Editing a minibinder against a bacterial dehydratase subunit

The target is the small subunit of bacterial 3-isopropylmalate dehydratase.

Target sequence: MILQGNAVKVGRNIDTDQIIPAQYLTLTDSKELGKHCLEGYEKDFPKLLDDETIIFAEENFGCGSSREHAPFAIKGAGVKAVVAKSFARIFFRNAINLGLTVIESPEAVNDVEKGDKIKINADKGKIYNKTKNKNYDFSPFPKIIKEILMADGVTGYFKERKS

Starting binder: KADELLKVLFELLVKKLEKVGLSEEDFKGAFDLALDVYMEYIENGADVDIDVSDYSINISPDEIEEILEEAIELIDNQ

This is the structural model for those sequences.
Amino acid sequence: MILQGNAVKVGRNIDTDQIIPAQYLTLTDSKELGKHCLEGYEKDFPKLLDDETIIFAEENFGCGSSREHAPFAIKGAGVKAVVAKSFARIFFRNAINLGLTVIESPEAVNDVEKGDKIKINADKGKIYNKTKNKNYDFSPFPKIIKEILMADGVTGYFKERKS
Amino acid sequence: KADELLKVLFELLVKKLEKVGLSEEDFKGAFDLALDVYMEYIENGADVDIDVSDYSINISPDEIEEILEEAIELIDNQ
Repeated sequence: MILQGNAVKVGRNIDTDQIIPAQYLTLTDSKELGKHCLEGYEKDFPKLLDDETIIFAEENFGCGSSREHAPFAIKGAGVKAVVAKSFARIFFRNAINLGLTVIESPEAVNDVEKGDKIKINADKGKIYNKTKNKNYDFSPFPKIIKEILMADGVTGYFKERKS
Repeated sequence: KADELLKVLFELLVKKLEKVGLSEEDFKGAFDLALDVYMEYIENGADVDIDVSDYSINISPDEIEEILEEAIELIDNQ
């Protein structure tokens, strides 16, 4: 499982209202929600997000309300992964359930700068910073978590099990 | 050991649910529980303190607790 993108950075304690403001919770389409991803953090932040983006965050990303709209909006923005120092537990679970790759790597968060070109090898537990010619470690996912992420979430994994 | 606990617990839960009719909702509930136990085990080790009644799974909380205890015992004996 190889992921690539350009780094964008956010701070600590990014809560679900910052990820997706409450006024958009009536939207049901992932891509429509994605147009407003991180709008509560910074008004124009959604313009920084696309399918070549990896978000780097400090501690406790996804705190507050545990609405699935938050990881759903991040996926809808096209974001490849979120790398953080830590995640709120229920956000981490909801992200895996929806097939959003979430990685805990304090080392990477401390060193990666906005705009750095990033490659992630999830099988090896390595994050490569191609801009700085450095790499960082993270704990590889258990096999079942990788399988769920590759199936685009738990619903996809359940359907594949029947095959 | 935490990786194996996730696998064993999830497999035991799914096996039990298959006997009573496994739905997608039950499958998700079983994975939610197994994933929360996995994260708790990483933080606190074998002393996993989770209220199994908080999970919507189509087997009784007593049966879920029994399965959880069995899974922890299996990985601790390896």

All structures and outcomes here are computed rather than measured, and real binding may differ.

1. In the binder, D3K replaces a first-helix aspartate resting on the target's Pro142, and L22R a loop leucine against its Phe158. Do they raise, lower or preserve predicted binding? They lower it sharply. The binder cannot be placed reliably, so no contacts explain why.

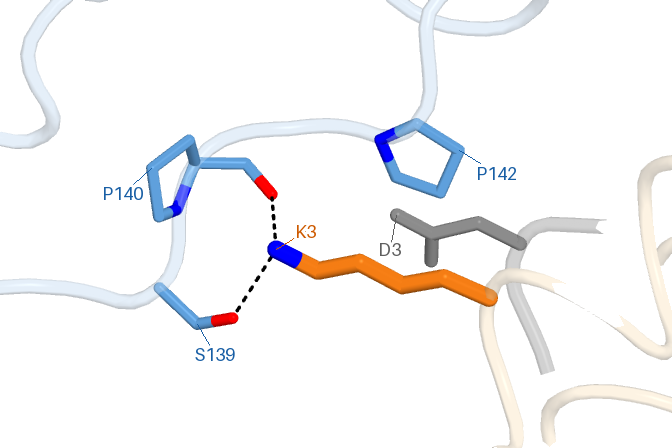
D3K near the target's Ser139, Pro140 and Pro142, with old side chains gray, new ones orange and target residues blue. Dashes in these pictures mark polar contacts in a single prediction; the text follows the consensus of the predictions, so the two can differ.

2. D3P changes that same aspartate, and V14I a valine grazing the target's Arg161. What do they do to predicted affinity? They lower it. Both contacts persist, though binder Phe31 leaves target Val154. Proline may disturb the helix, but the cause is unclear.

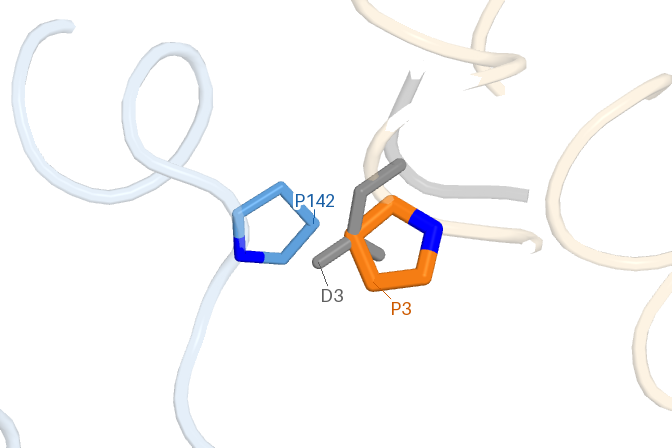
D3P beside the target's Pro142.

3. L6Q, F27N, F31L and L35M alter residues covering a hydrophobic target patch that includes Ile96, Ile144, Ile145, Val154 and Phe158. What is expected relative to the working design, still the starting binder? Greatly impaired binding, with no dependable placement. Polar side chains at 6 and 27 probably suit this oily surface poorly.

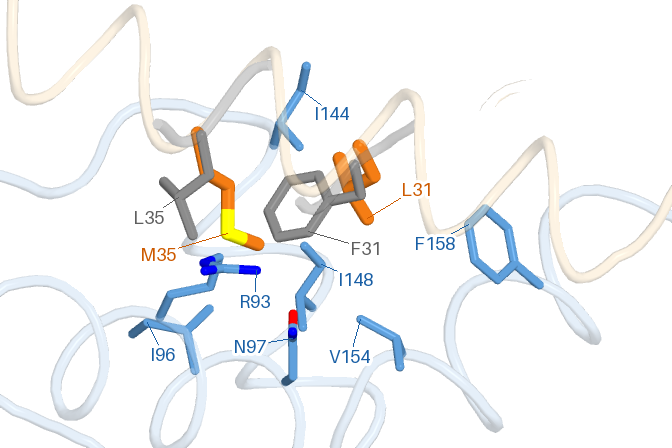
F31L and L35M near the target's Ile96, Ile148 and Val154.

4. E18R reverses a charge paired with the target's Arg161, and L35A trims a second-helix leucine touching its Arg93, Ile96 and Ile145. Could they tighten the hold? No, the predicted hold is looser. The salt bridge disappears and Ala35 only brushes Arg93, so lost attraction and lost packing may both matter.

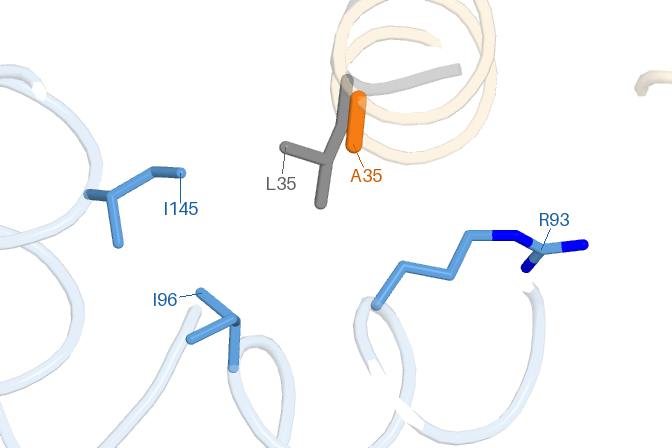
L35A by the target's Arg93, Ile96 and Ile145.

5. L6F and L35W enlarge leucines touching the target's Pro142 and Ile96, respectively. D32I removes a hydrogen bond to its Asn97, and E40D shortens a glutamate paired with its Arg89. How does the binder compare with the working design? It is predicted to bind far worse. All four contacts vanish, suggesting the new shapes fit poorly.

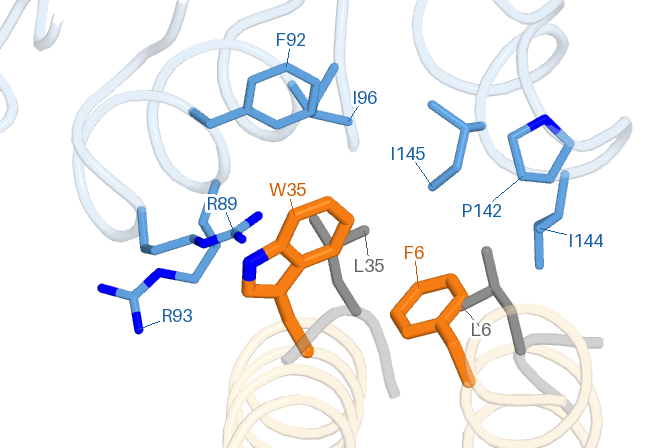
L35W and L6F near the target's Phe92, Ile96 and Pro142.

6. F27L removes a second-helix ring spanning the target's Val154, Tyr157, Phe158 and Arg161, while F31W enlarges one against its Ile96, Ile148 and Val154. Could they weaken the interaction? Yes, the prediction is weaker. Trp31 adds packing and a hydrogen bond to target Asn97, but Leu27 keeps only Phe158, a loss that may outweigh those gains.

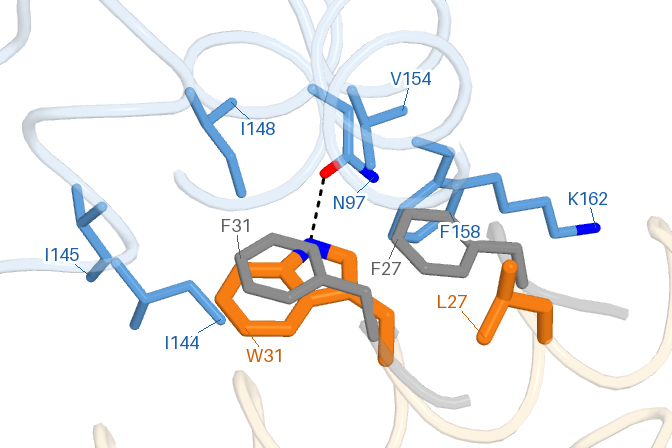
F31W and F27L near the target's Asn97, Val154 and Phe158.

7. L6F again replaces the leucine on the target's Pro142, Ile144 and Ile145, now with F31M at the ring touching its Ile96. Does predicted binding rise, fall or hold? It falls steeply. Met31 loses Ile96, and Phe6 misses Pro142 as in round 5, hinting that a ring fits badly at 6.

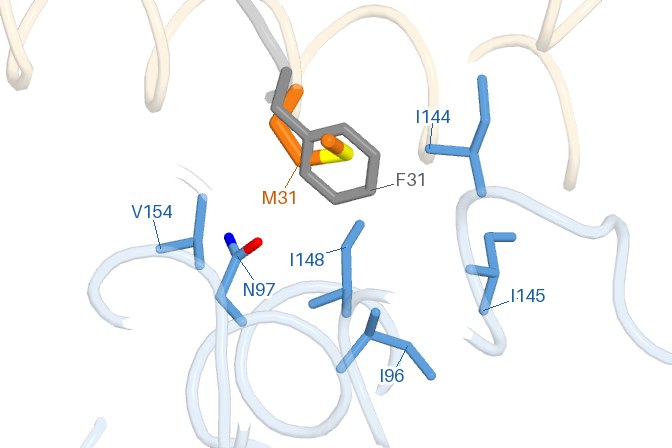
F31M among the target's Ile96, Ile148 and Val154.

8. E4T changes a residue with no lasting target contact, and D32S an aspartate touching the target's Arg93 and hydrogen bonding to its Asn97. What happens to predicted affinity? It rises, and both edits enter the working design. Ser32 keeps both contacts, so a small polar group seems sufficient, though that does not explain the gain.

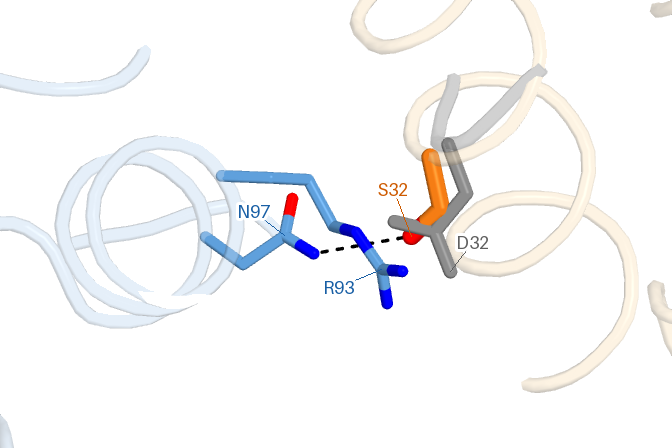
D32S with the target's Arg93 and Asn97.

9. D3R replaces the aspartate on the target's Pro142, and F27M the ring reaching from its Val154 to Arg161. What outcome is expected against the new working design? Impaired binding. Arg3 hydrogen bonds to the target backbone at Pro140 and Phe141, but Met27 loses Arg161, perhaps for lack of a broad, flat face.

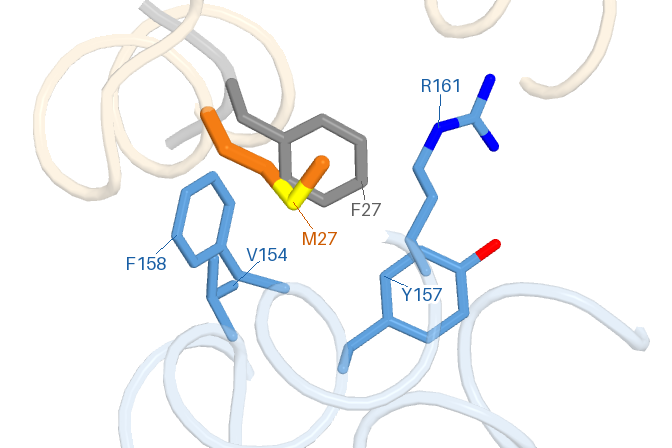
F27M near the target's Val154, Tyr157, Phe158 and Arg161.

10. D36F, E40L and E43D alter second-helix acids, the first paired with the target's Arg93 and the others with its Arg89. Y38F changes a ring on its Pro142. Could the hold tighten? No, it is predicted to loosen greatly. Of those three salt bridges only Asp43's remains, probably leaving the arginines with too little opposing charge.

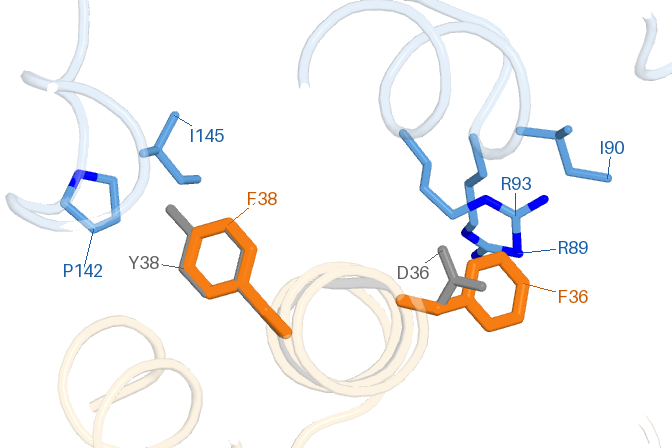
Y38F and D36F near the target's Arg89, Arg93 and Pro142.

11. F31A strips the ring touching the target's Ile96 and Ile148, and M39Q replaces a methionine against its Arg89 and Phe92. How does the binder compare now? It is predicted to bind better, and both edits are kept. Ala31 makes little contact, while Gln39 retains the packing and hydrogen bonds to Arg89's backbone. That bond may help, or the smaller residue may let the helices settle.

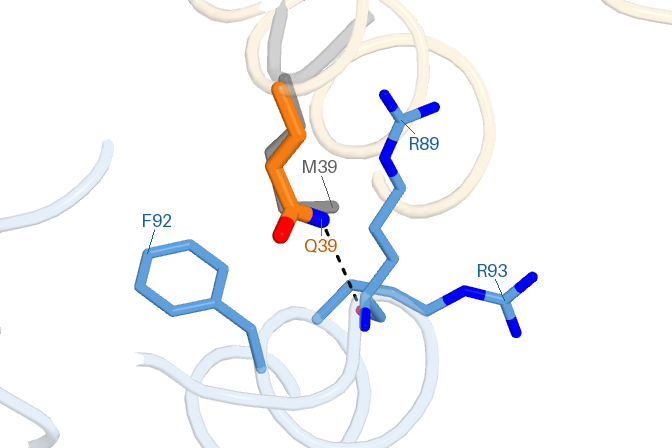
M39Q against the target's Arg89, Phe92 and Arg93.

12. K7E changes a lysine on the target's Ile144, and L12M a leucine outside the interface. L35I reshapes the contact with its Arg93, Ile96 and Ile145, and E40L removes a salt bridge to its Arg89. Could they weaken the interaction? Unlikely; it is predicted to strengthen, and all four join the working design. Ile35 trades Ile145 for target Phe92, possibly a snugger fit. Leu40 still lies against Arg89, so that salt bridge appears dispensable.

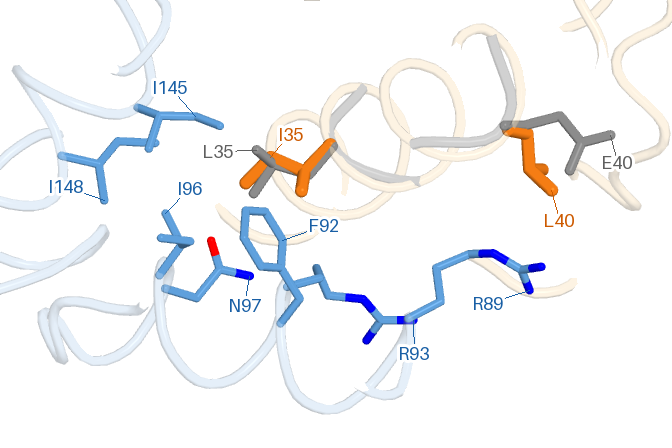
L35I and E40L near the target's Arg89, Phe92 and Ile96.

13. S23F enlarges a loop serine skimming the target's Phe158, and K28H replaces a lysine touching its Val154 and paired with its Glu68. Is predicted binding raised, lowered or preserved? It is roughly preserved, and the working design stays. Phe23 adds little, while His28 exchanges the salt bridge for contact with target Asn97, perhaps an even trade.

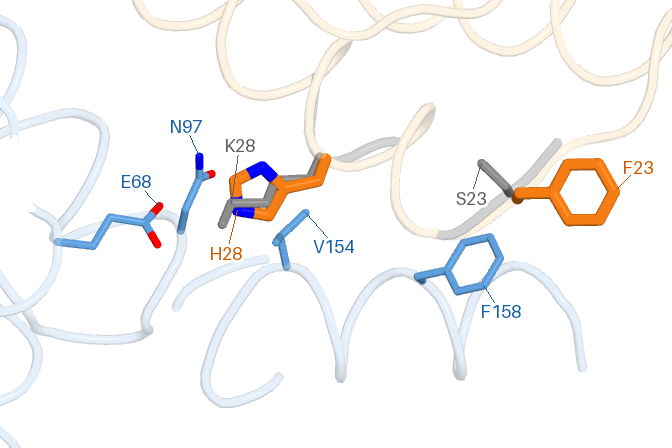
K28H and S23F near the target's Glu68, Asn97 and Phe158.

14. F10L shrinks a first-helix ring on the target's Ile144 and Tyr157, and V14E adds charge against its Arg161. S32L removes the hydroxyl bonded to its Asn97, and Y55D changes a loop residue grazing its Arg93. What do they do to predicted affinity? They cut it severely. With no trustworthy complex, the cause remains open.

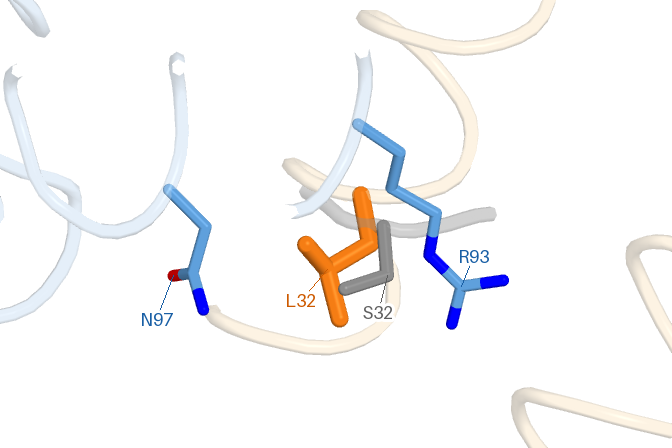
S32L beside the target's Arg93 and Asn97.

15. E11W and K28L remove salt bridges to the target's Arg161 and Glu68. S32D restores aspartate by its Asn97, and L40Y puts a ring by its Arg89. What is expected relative to the working design? Much poorer binding. Asp32 pairs with target Arg93 and Trp11 lies against Arg161, but these apparently cannot offset the lost bridges and binder Phe10's departure from target Tyr157.

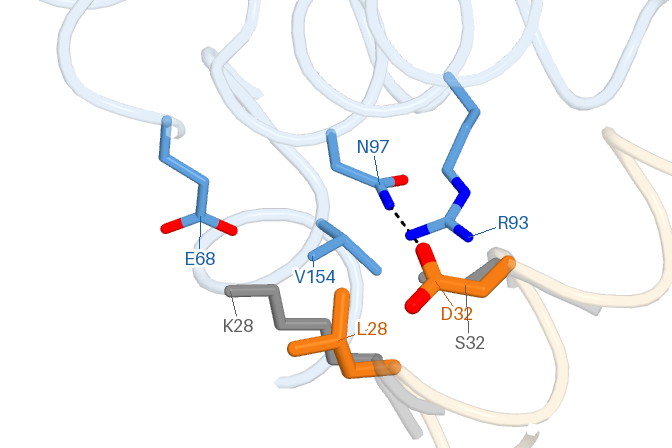
K28L and S32D near the target's Glu68, Arg93 and Asn97.

16. F10V shrinks the ring on the target's Ile144 and Tyr157, and Q39L removes the amide bonded to its Arg89 backbone. Could they give a tighter hold? No, a looser one is predicted. Val10 misses Tyr157, Leu39 cannot make the hydrogen bond, and binder Glu11 and Phe27 lose target Arg161. Any of these could contribute.

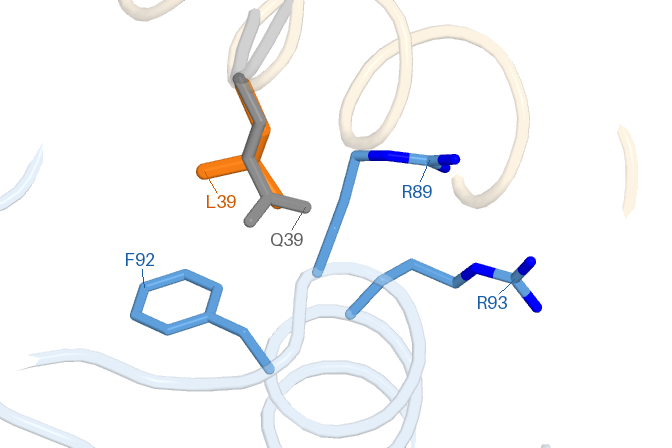
Q39L with the target's Arg89, Phe92 and Arg93.

17. F10S replaces that same ring, and E11A the glutamate paired with the target's Arg161. How does the result compare with the working design? It is predicted to bind much worse. Ser10 scarcely reaches Ile144 and Ala11 has no steady contact, which likely costs the first helix much of its grip.

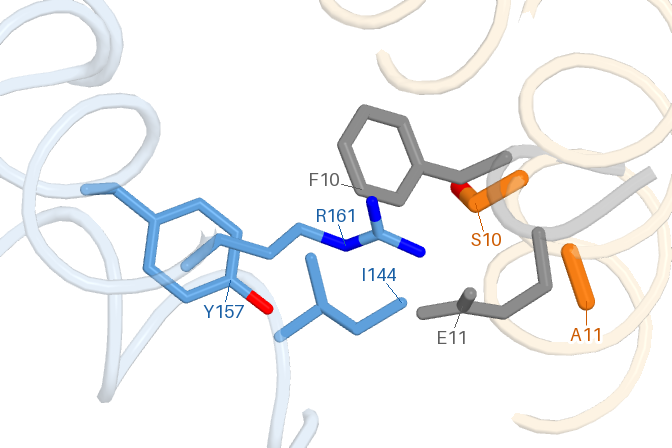
F10S and E11A near the target's Ile144, Tyr157 and Arg161.

18. E7P changes a first-helix glutamate on the target's Ile144, and F27I the ring across its Val154, Tyr157, Phe158 and Arg161. Could they weaken the interaction? Yes, the predicted loss is large. Ile27 keeps only Val154 and Phe158, and Pro7, now hardly meeting Ile144, may distort the helix.

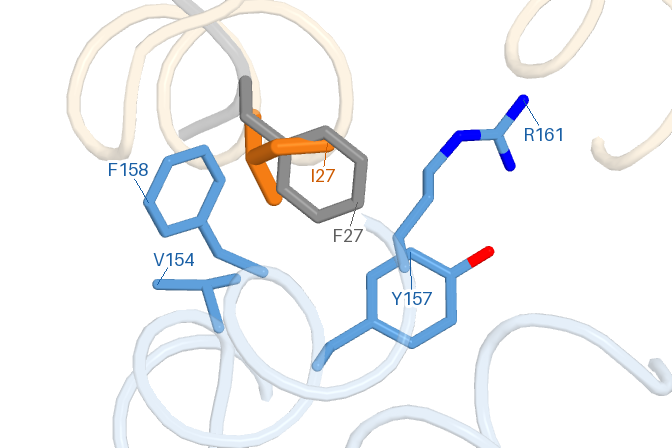
F27I near the target's Val154, Tyr157, Phe158 and Arg161.

The best design comes from round 12. It carries E4T, K7E, L12M, F31A, D32S, L35I, M39Q and E40L, and is predicted to bind far better than the start, with a confidently modelled interface.

Final binder: KADTLLEVLFEMLVKKLEKVGLSEEDFKGAASLAIDVYQLYIENGADVDIDVSDYSINISPDEIEEILEEAIELIDNQ

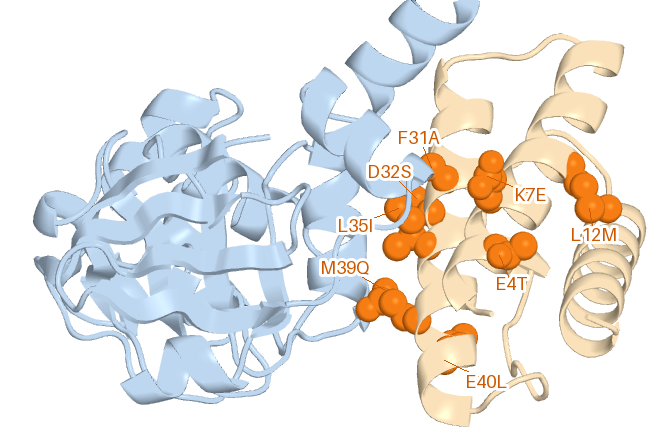
The final complex, with the target pale blue, the binder pale orange and changed side chains as orange spheres.

Edits always came in groups, so each position's role is inferred. The predictions favor two helices covering the target's hydrophobic patch: binder Leu6 on Pro142 and Ile145, Phe10 on Ile144 and Tyr157, Phe27 across Val154, Tyr157, Phe158 and Arg161, and a medium aliphatic residue such as Ile35 against Ile96. Alanine suffices at binder position 31.

Around that patch, they favor binder acids at 11, 36 and 43 facing the target's Arg161, Arg93 and Arg89, a small polar Ser32 for its Asn97, and Gln39 for its Arg89 backbone. They disfavor replacing the binder's rings at 10 and 27, placing rings at 6 or 35, putting proline in the first helix, and removing several salt bridges at once.